The target is an Ig-like domain-containing protein from Salmoninae.

Target sequence: GEPSMELLLVPNEELSGSGTQKLMCSGRGFNPQIKWLSGSNQRSAADNERRMREDGHVAVTSHITVTQQEWNEGKDFICEVIDKDLQKIVRKSTSLCTGSL

Starting nanobody, numbered sequentially: QVQLQESGGGLVQAGGSLRLSCAASGNISGIFITGWYRQAPGKERELVASITVTGVTNYADSVKGRFTISRDNAKNTVYLQMNSLKPEDTAVYYCAAARYREGEEYDLWTPPMDYWGQGTQVTVSS

In silico complex, binder last:
Amino acid sequence: GEPSMELLLVPNEELSGSGTQKLMCSGRGFNPQIKWLSGSNQRSAADNERRMREDGHVAVTSHITVTQQEWNEGKDFICEVIDKDLQKIVRKSTSLCTGSL
Amino acid sequence: QVQLQESGGGLVQAGGSLRLSCAASGNISGIFITGWYRQAPGKERELVASITVTGVTNYADSVKGRFTISRDNAKNTVYLQMNSLKPEDTAVYYCAAARYREGEEYDLWTPPMDYWGQGTQVTVSS
């Protein structure tokens, strides 16, 4: 299969006093990896999950936590799915201003 | 607009080393990949190496193990360290970069480069 990406805004159930927003991204391929960016800076994922499917493809899901301040300022957050076996890359971005969830 | 400025080319003896630099300026926030290409006289331009803004690298088979591409995000500069140079590496080397477009898939071997530098000559004498 081809690498793919879904970028979803996960409701942040930890907003009580923490001031954070959680974002989720998923991808699929033979050796997919997810990376996150804010502006030019790579961000570390809060968690990553990999699952081998019956057909031998791999699905990956990744979350990051961003501050509510960053989100409210309208910063763009980019999820990048890269698969070195397929030699493919796909990206999707989101921000408060774009409304893409 | 994005402007790419190469430096570091020159004349070197076989077996020697050079380090090329590509400094990017302008509206660079949408650039997702930068690459080095080369063109020898009478030949087609070919990809030598590329690097994504997140550090994923690709290399042409002819340079694997000898060349290293790297990125300094603070300086918006991509480097090509060329070791064990051979006369066959003689060419004009060009820096190129591509802007991402939402929803598109890109092939890491043939990215649709939008911006090109002026080129820097590398000459390897025997």

All structures and binding outcomes here are computed, not measured.

## Variant 1: E104W+E105F

E104W+E105F gives a far looser predicted binder than the incumbent, which is the starting design. Both CDR3 glutamates only graze target I89 and V90, and the variant cannot be placed reliably. Two adjacent aromatics may be too bulky here, though neither is tested alone.

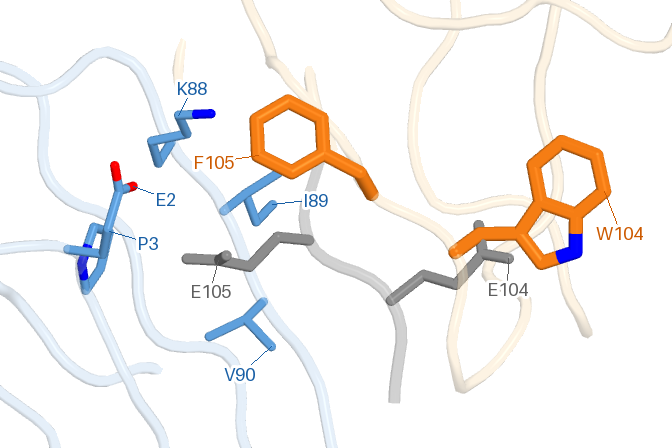
E104W+E105F laid onto the incumbent's pose near target K88, I89 and V90, with old side chains gray, new ones orange and target residues blue. Here and below, any dashes link polar atoms that lie close in one sampled model; a bond that most other predictions lack is treated as absent in the text.

## Variant 2: F32Y+Y100E+D107G

The binder receives F32Y+Y100E+D107G, and predicted binding declines steeply. In the incumbent, F32 and Y100 both rest against target R91, while D107 skims target Q87 and K88. No dependable pose remains. Glutamate could complement arginine's charge, but losing the ring at position 100 may cost more.

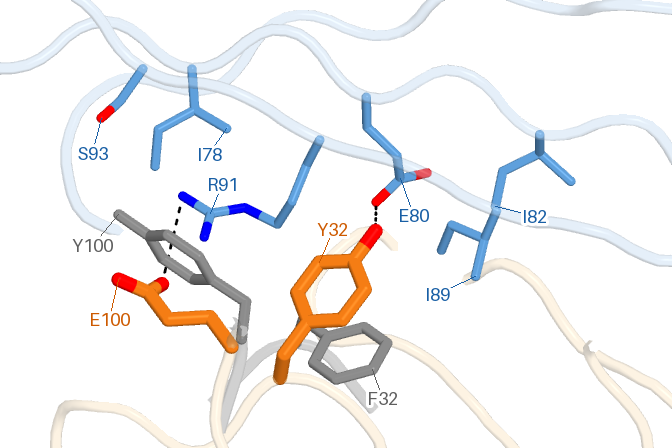
F32Y and Y100E near target E80, I89 and R91.

## Variant 3: V53I+G103P

V53I+G103P greatly weakens predicted binding. Binder V53 lies against target L37 and G103 brushes target R91, while the variant has no settled pose. Proline restricts the backbone and removes its amide hydrogen, which could disturb CDR3, although the larger isoleucine may also contribute.

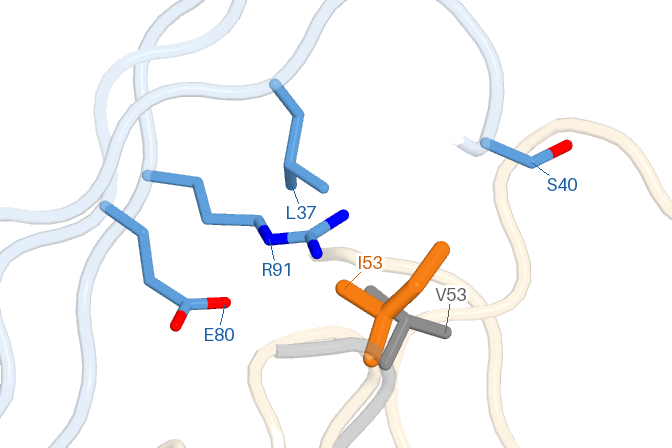
V53I laid onto the incumbent's pose beside target L37, E80 and R91.

## Variant 4: Y100R+L108I

For Y100R+L108I, the predicted verdict is a large loss. Binder Y100 leans on target R91, and L108 lies along target Q87, K88 and I89. Their replacements cannot be located with confidence. Arginine may repel target R91, and isoleucine's earlier branching may fit poorly at 108.

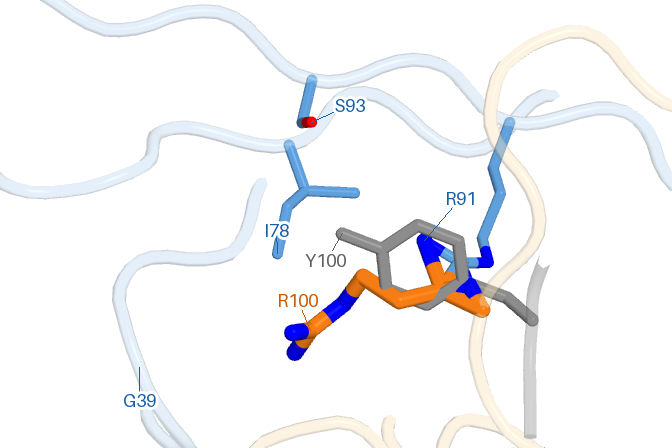
Y100R beside target I78, R91 and S93.

## Variant 5: V56I+E102K+E105T

With V56I+E102K+E105T, the nanobody is expected to bind far more loosely than the incumbent. Binder E102 lies against target K92 and hydrogen-bonds to S93, while binder V56 meets target I82 and K84. The variant yields no trustworthy complex. Charge reversal next to a lysine is a plausible cause, but it is not isolated.

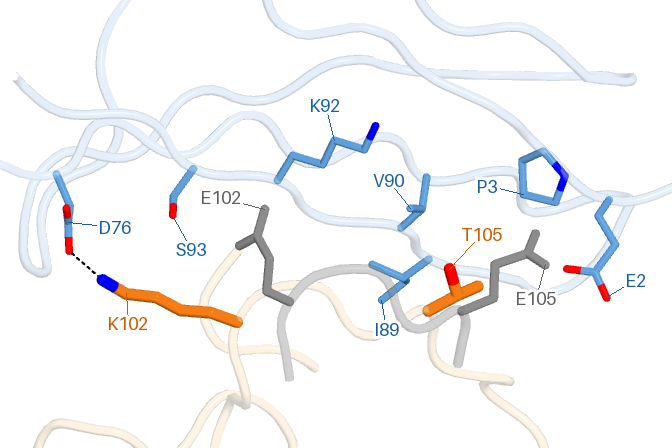
E102K and E105T with target V90, K92 and S93.

## Variant 6: E102Y+Y106L+L108Q

Introducing E102Y+Y106L+L108Q brings a sharp decline in modelled binding. All three positions hold one target strand in the incumbent: E102 hydrogen-bonds to target S93, and the backbones of Y106 and L108 pair with target I89 and Q87. No convincing pose survives, perhaps because several attachment points change at once.

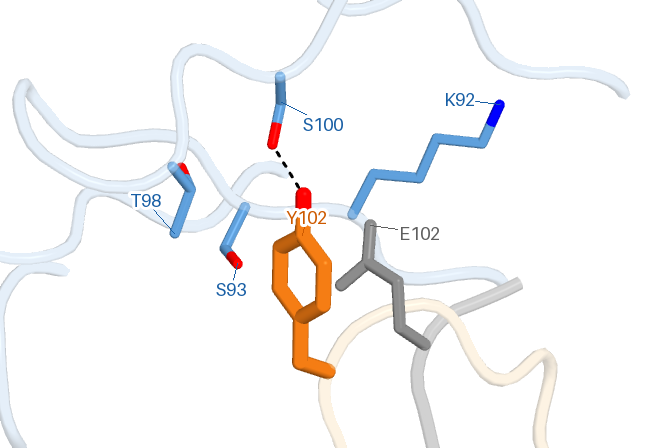
E102Y beside target K92 and S93.

## Variant 7: E105V

E105V improves predicted binding and becomes the incumbent. Glutamate hardly engages the target, whereas valine nestles against target E2, P3, K88 and V90. Binder D107 also gains a salt bridge to target K88. A compact nonpolar side chain probably suits the proline and valine here, and it removes a negative charge near target E2.

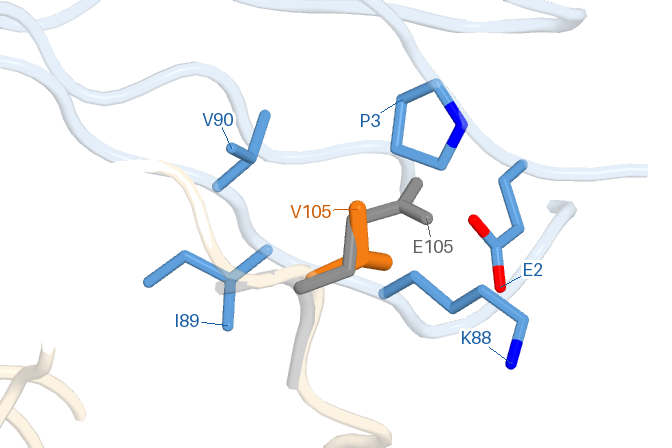
E105V among target E2, P3, K88 and V90.

## Variant 8: T52R+D107G

The computed verdict on T52R+D107G is a heavy loss. Binder T52 sits just within reach of target E80, I82 and I89, and glycine at 107 cannot keep the salt bridge to target K88. The variant's placement is uncertain. Arginine may crowd the interface despite the nearby acid, or glycine may slacken CDR3.

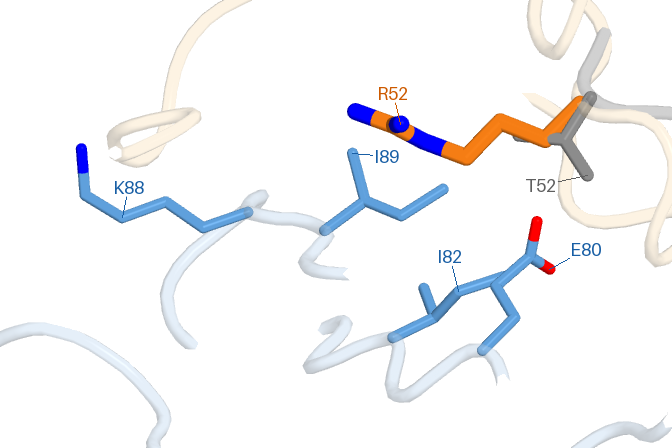
T52R laid onto the incumbent's pose near target E80, I82 and I89.

## Variant 9: F32Q+V53T

F32Q+V53T produces a tighter predicted binder, and both mutations carry forward. Binder Q32 keeps phenylalanine's contacts with target I89 and R91, so a ring appears unnecessary there. Binder T53 trades valine's packing against target L37 for a hydrogen bond to R91. Adding a hydroxyl at nearly the same size plausibly helps, but the gain belongs to the pair.

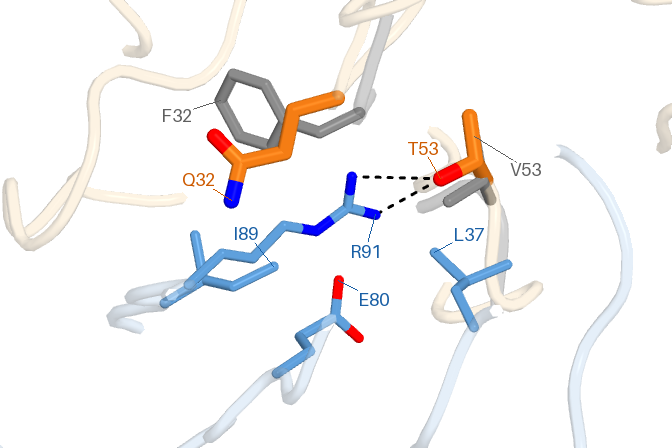
F32Q+V53T with target L37, E80, I89 and R91.

## Variant 10: R101H+E104R

The mutations R101H+E104R lead to a decline in predicted binding. Binder H101 gives up arginine's faint contact with target R91, and binder R104 grazes target I89 and V90 just as glutamate does. These small contact differences do not explain the result.

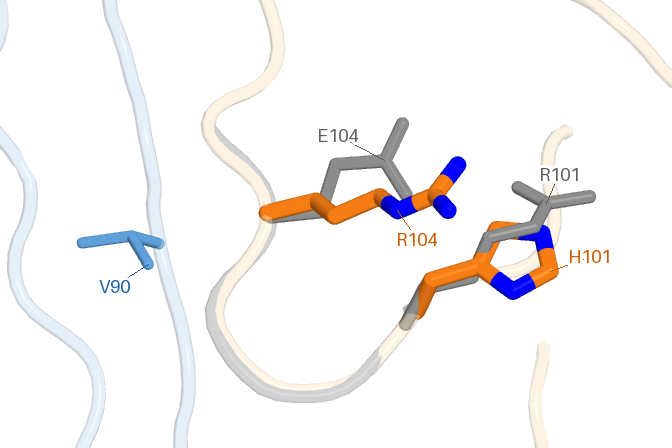
R101H+E104R with target V90.

## Variant 11: I33T+L108S+W109L

I33T+L108S+W109L severely weakens modelled binding. Binder S108 keeps the backbone bond to target Q87 but stops packing against it, and binder L109 loses tryptophan's hydrogen bond and packing there. Position 33 loses a marginal contact with target I89. In CDR2, T54 loses its backbone bond to target K35 and its packing against E80, and binder V56 no longer rests on target I82. Smaller side chains around target Q87 may therefore unsettle the wider interface.

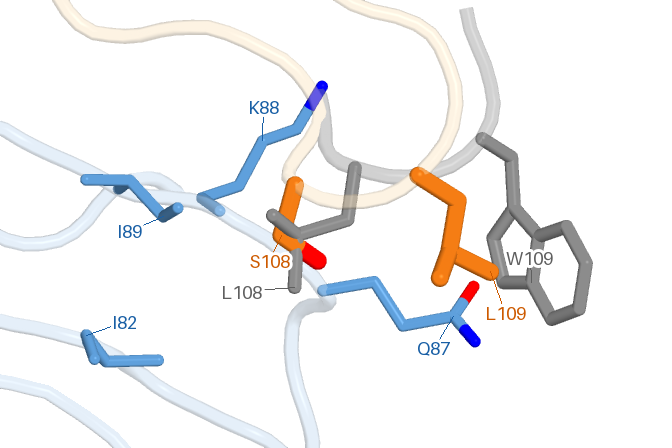
L108S and W109L near target I82, Q87, K88 and I89.

## Variant 12: G103M+D107G

G103M+D107G comes out as a large predicted loss. In this incumbent, G103 makes a backbone-to-backbone hydrogen bond with target R91, while D107 only brushes target Q87 and K88. The variant finds no reliable pose, possibly because the loop needs glycine at 103 to approach the strand.

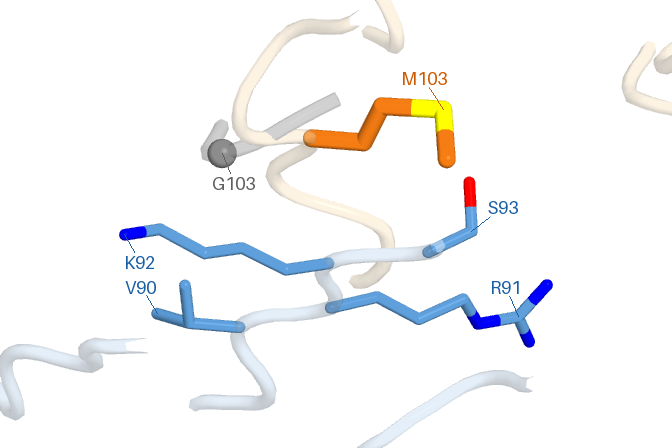
G103M beside target V90, R91, K92 and S93.

## Variant 13: G103K

G103K alone makes a far looser predicted binder than the incumbent. Glycine pairs with the backbone of target R91, but with lysine no credible complex emerges. Repulsion from target R91 and K92 is possible. However, the proline and methionine variants also fare badly, which suggests a need for glycine's small size or backbone freedom.

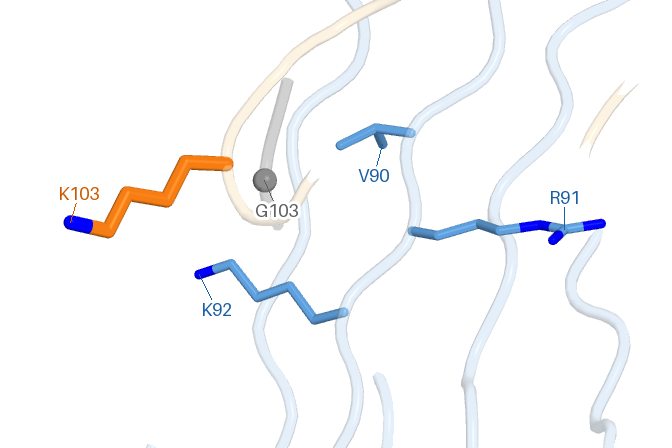
G103K beside target V90, R91 and K92.

## Variant 14: Q32L+E102D

The binder takes Q32L+E102D, and the result is a predicted improvement and a new incumbent. Binder L32 still meets target I89 and R91, and binder D102 preserves the contact with target K92 and the hydrogen bonds to S93. Elsewhere, the backbone of binder I31 now bonds to target R91, and binder L108 reaches target I82. Leucine may better match its isoleucine neighbor, or the shorter acid may draw the loop closer; their contributions are not separated.

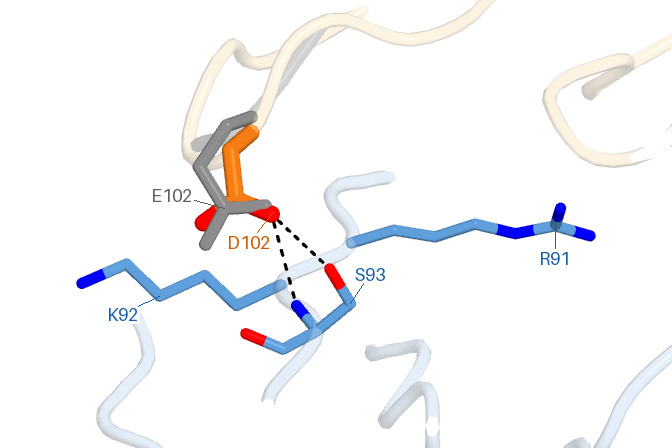
E102D with target R91, K92 and S93.

## Variant 15: V56T+Y106F

V56T+Y106F has essentially no effect on predicted binding, so the incumbent stays. Binder T56 retains valine's contact with target I82 but not K84. Binder F106 keeps the backbone pairing with target I89, which suggests that the tyrosine hydroxyl is dispensable.

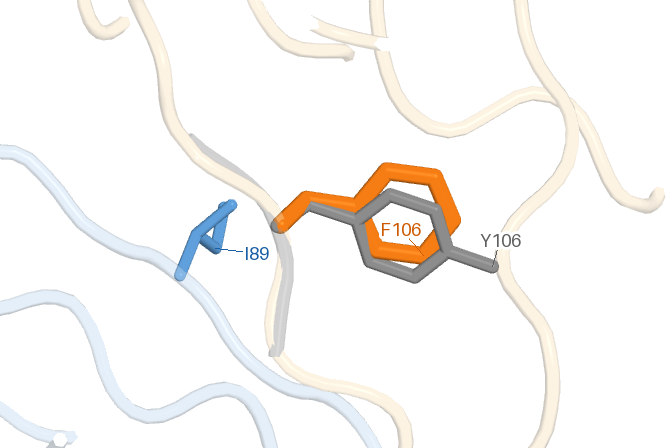
Y106F beside target I89.

## Variant 16: N58L+Y100F+P111V

For N58L+Y100F+P111V, the predicted verdict is a gain, and all three mutations are kept. Binder F100 lies against target I78 and R91 as tyrosine does, position 58 still only skims target Q87, and position 111 still makes no lasting contact. Binder D107 loses a salt bridge to target K88, and binder L108 stops packing against target I82 and K88. The contacts leave the gain unexplained.

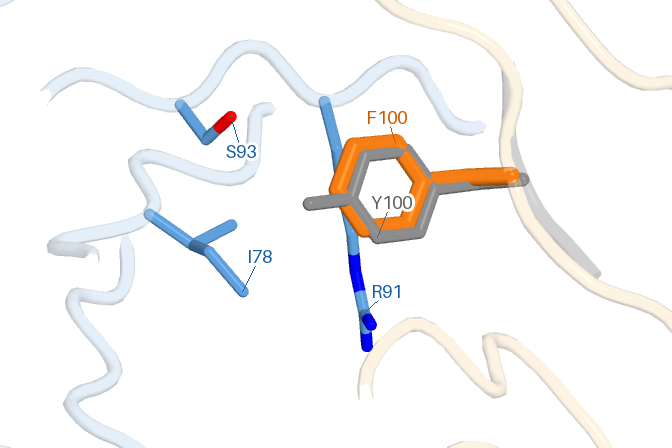
Y100F with target I78, R91 and S93.

## Variant 17: I31Y

With I31Y, the nanobody is predicted to bind about as tightly as the incumbent, which is retained. Either residue hydrogen-bonds to target R91 through its backbone, probably explaining why the side chain matters little.

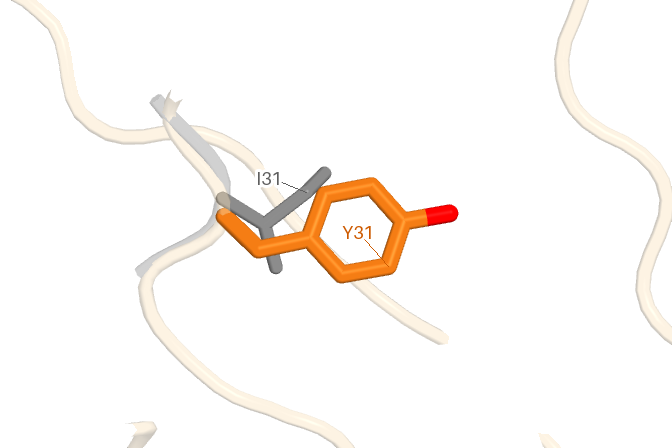
I31Y, with no target residue close enough to be drawn.

## The best design and what the target favors

Variant 16 is the best design, with far better predicted binding than the start. It carries F32L+V53T+N58L+Y100F+E102D+E105V+P111V.

Final sequence: QVQLQESGGGLVQAGGSLRLSCAASGNISGILITGWYRQAPGKERELVASITTTGVTLYADSVKGRFTISRDNAKNTVYLQMNSLKPEDTAVYYCAAARFRDGEVYDLWTVPMDYWGQGTQVTVSS

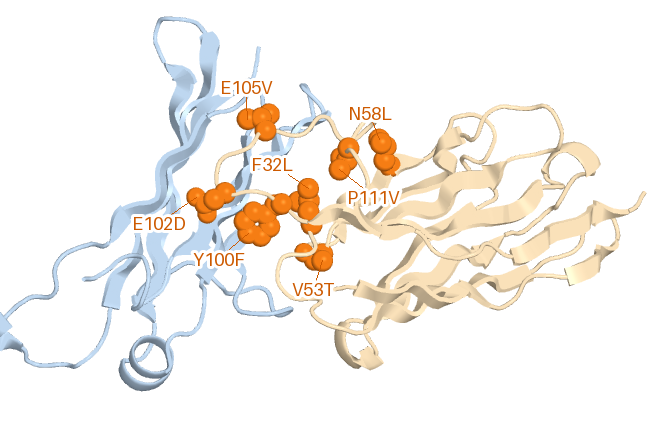
The final complex, with the target pale blue, the binder pale orange and side chains that differ from the start as orange spheres.

The predictions favor a CDR3 that follows the target strand from Q87 to S93, with the backbones of binder G103, Y106 and L108 paired to target R91, I89 and Q87. Single mutations give the clearest guidance: keep glycine at 103, and prefer valine to glutamate at 105. Combined mutations suggest an aromatic at 100 against target I78 and R91, an acid at 102 beside target K92 and S93, and leucine and tryptophan at 108 and 109 around target Q87. Position 106 accepts tyrosine or phenylalanine.

Outside CDR3, the favored design surrounds target R91 with leucine at 32, threonine at 53 and the backbone of 31. Binder T54 contacts target K35, L37, Q42 and E80, and framework N73 bonds to target S40, but alternatives to both are untested.

The predictions argue against positive charge at 100 or 102, paired aromatics at 104 and 105, arginine at 52, glycine at 107, and smaller side chains at 108 and 109. Each of these warnings comes from variants with several mutations, so the individual causes remain uncertain.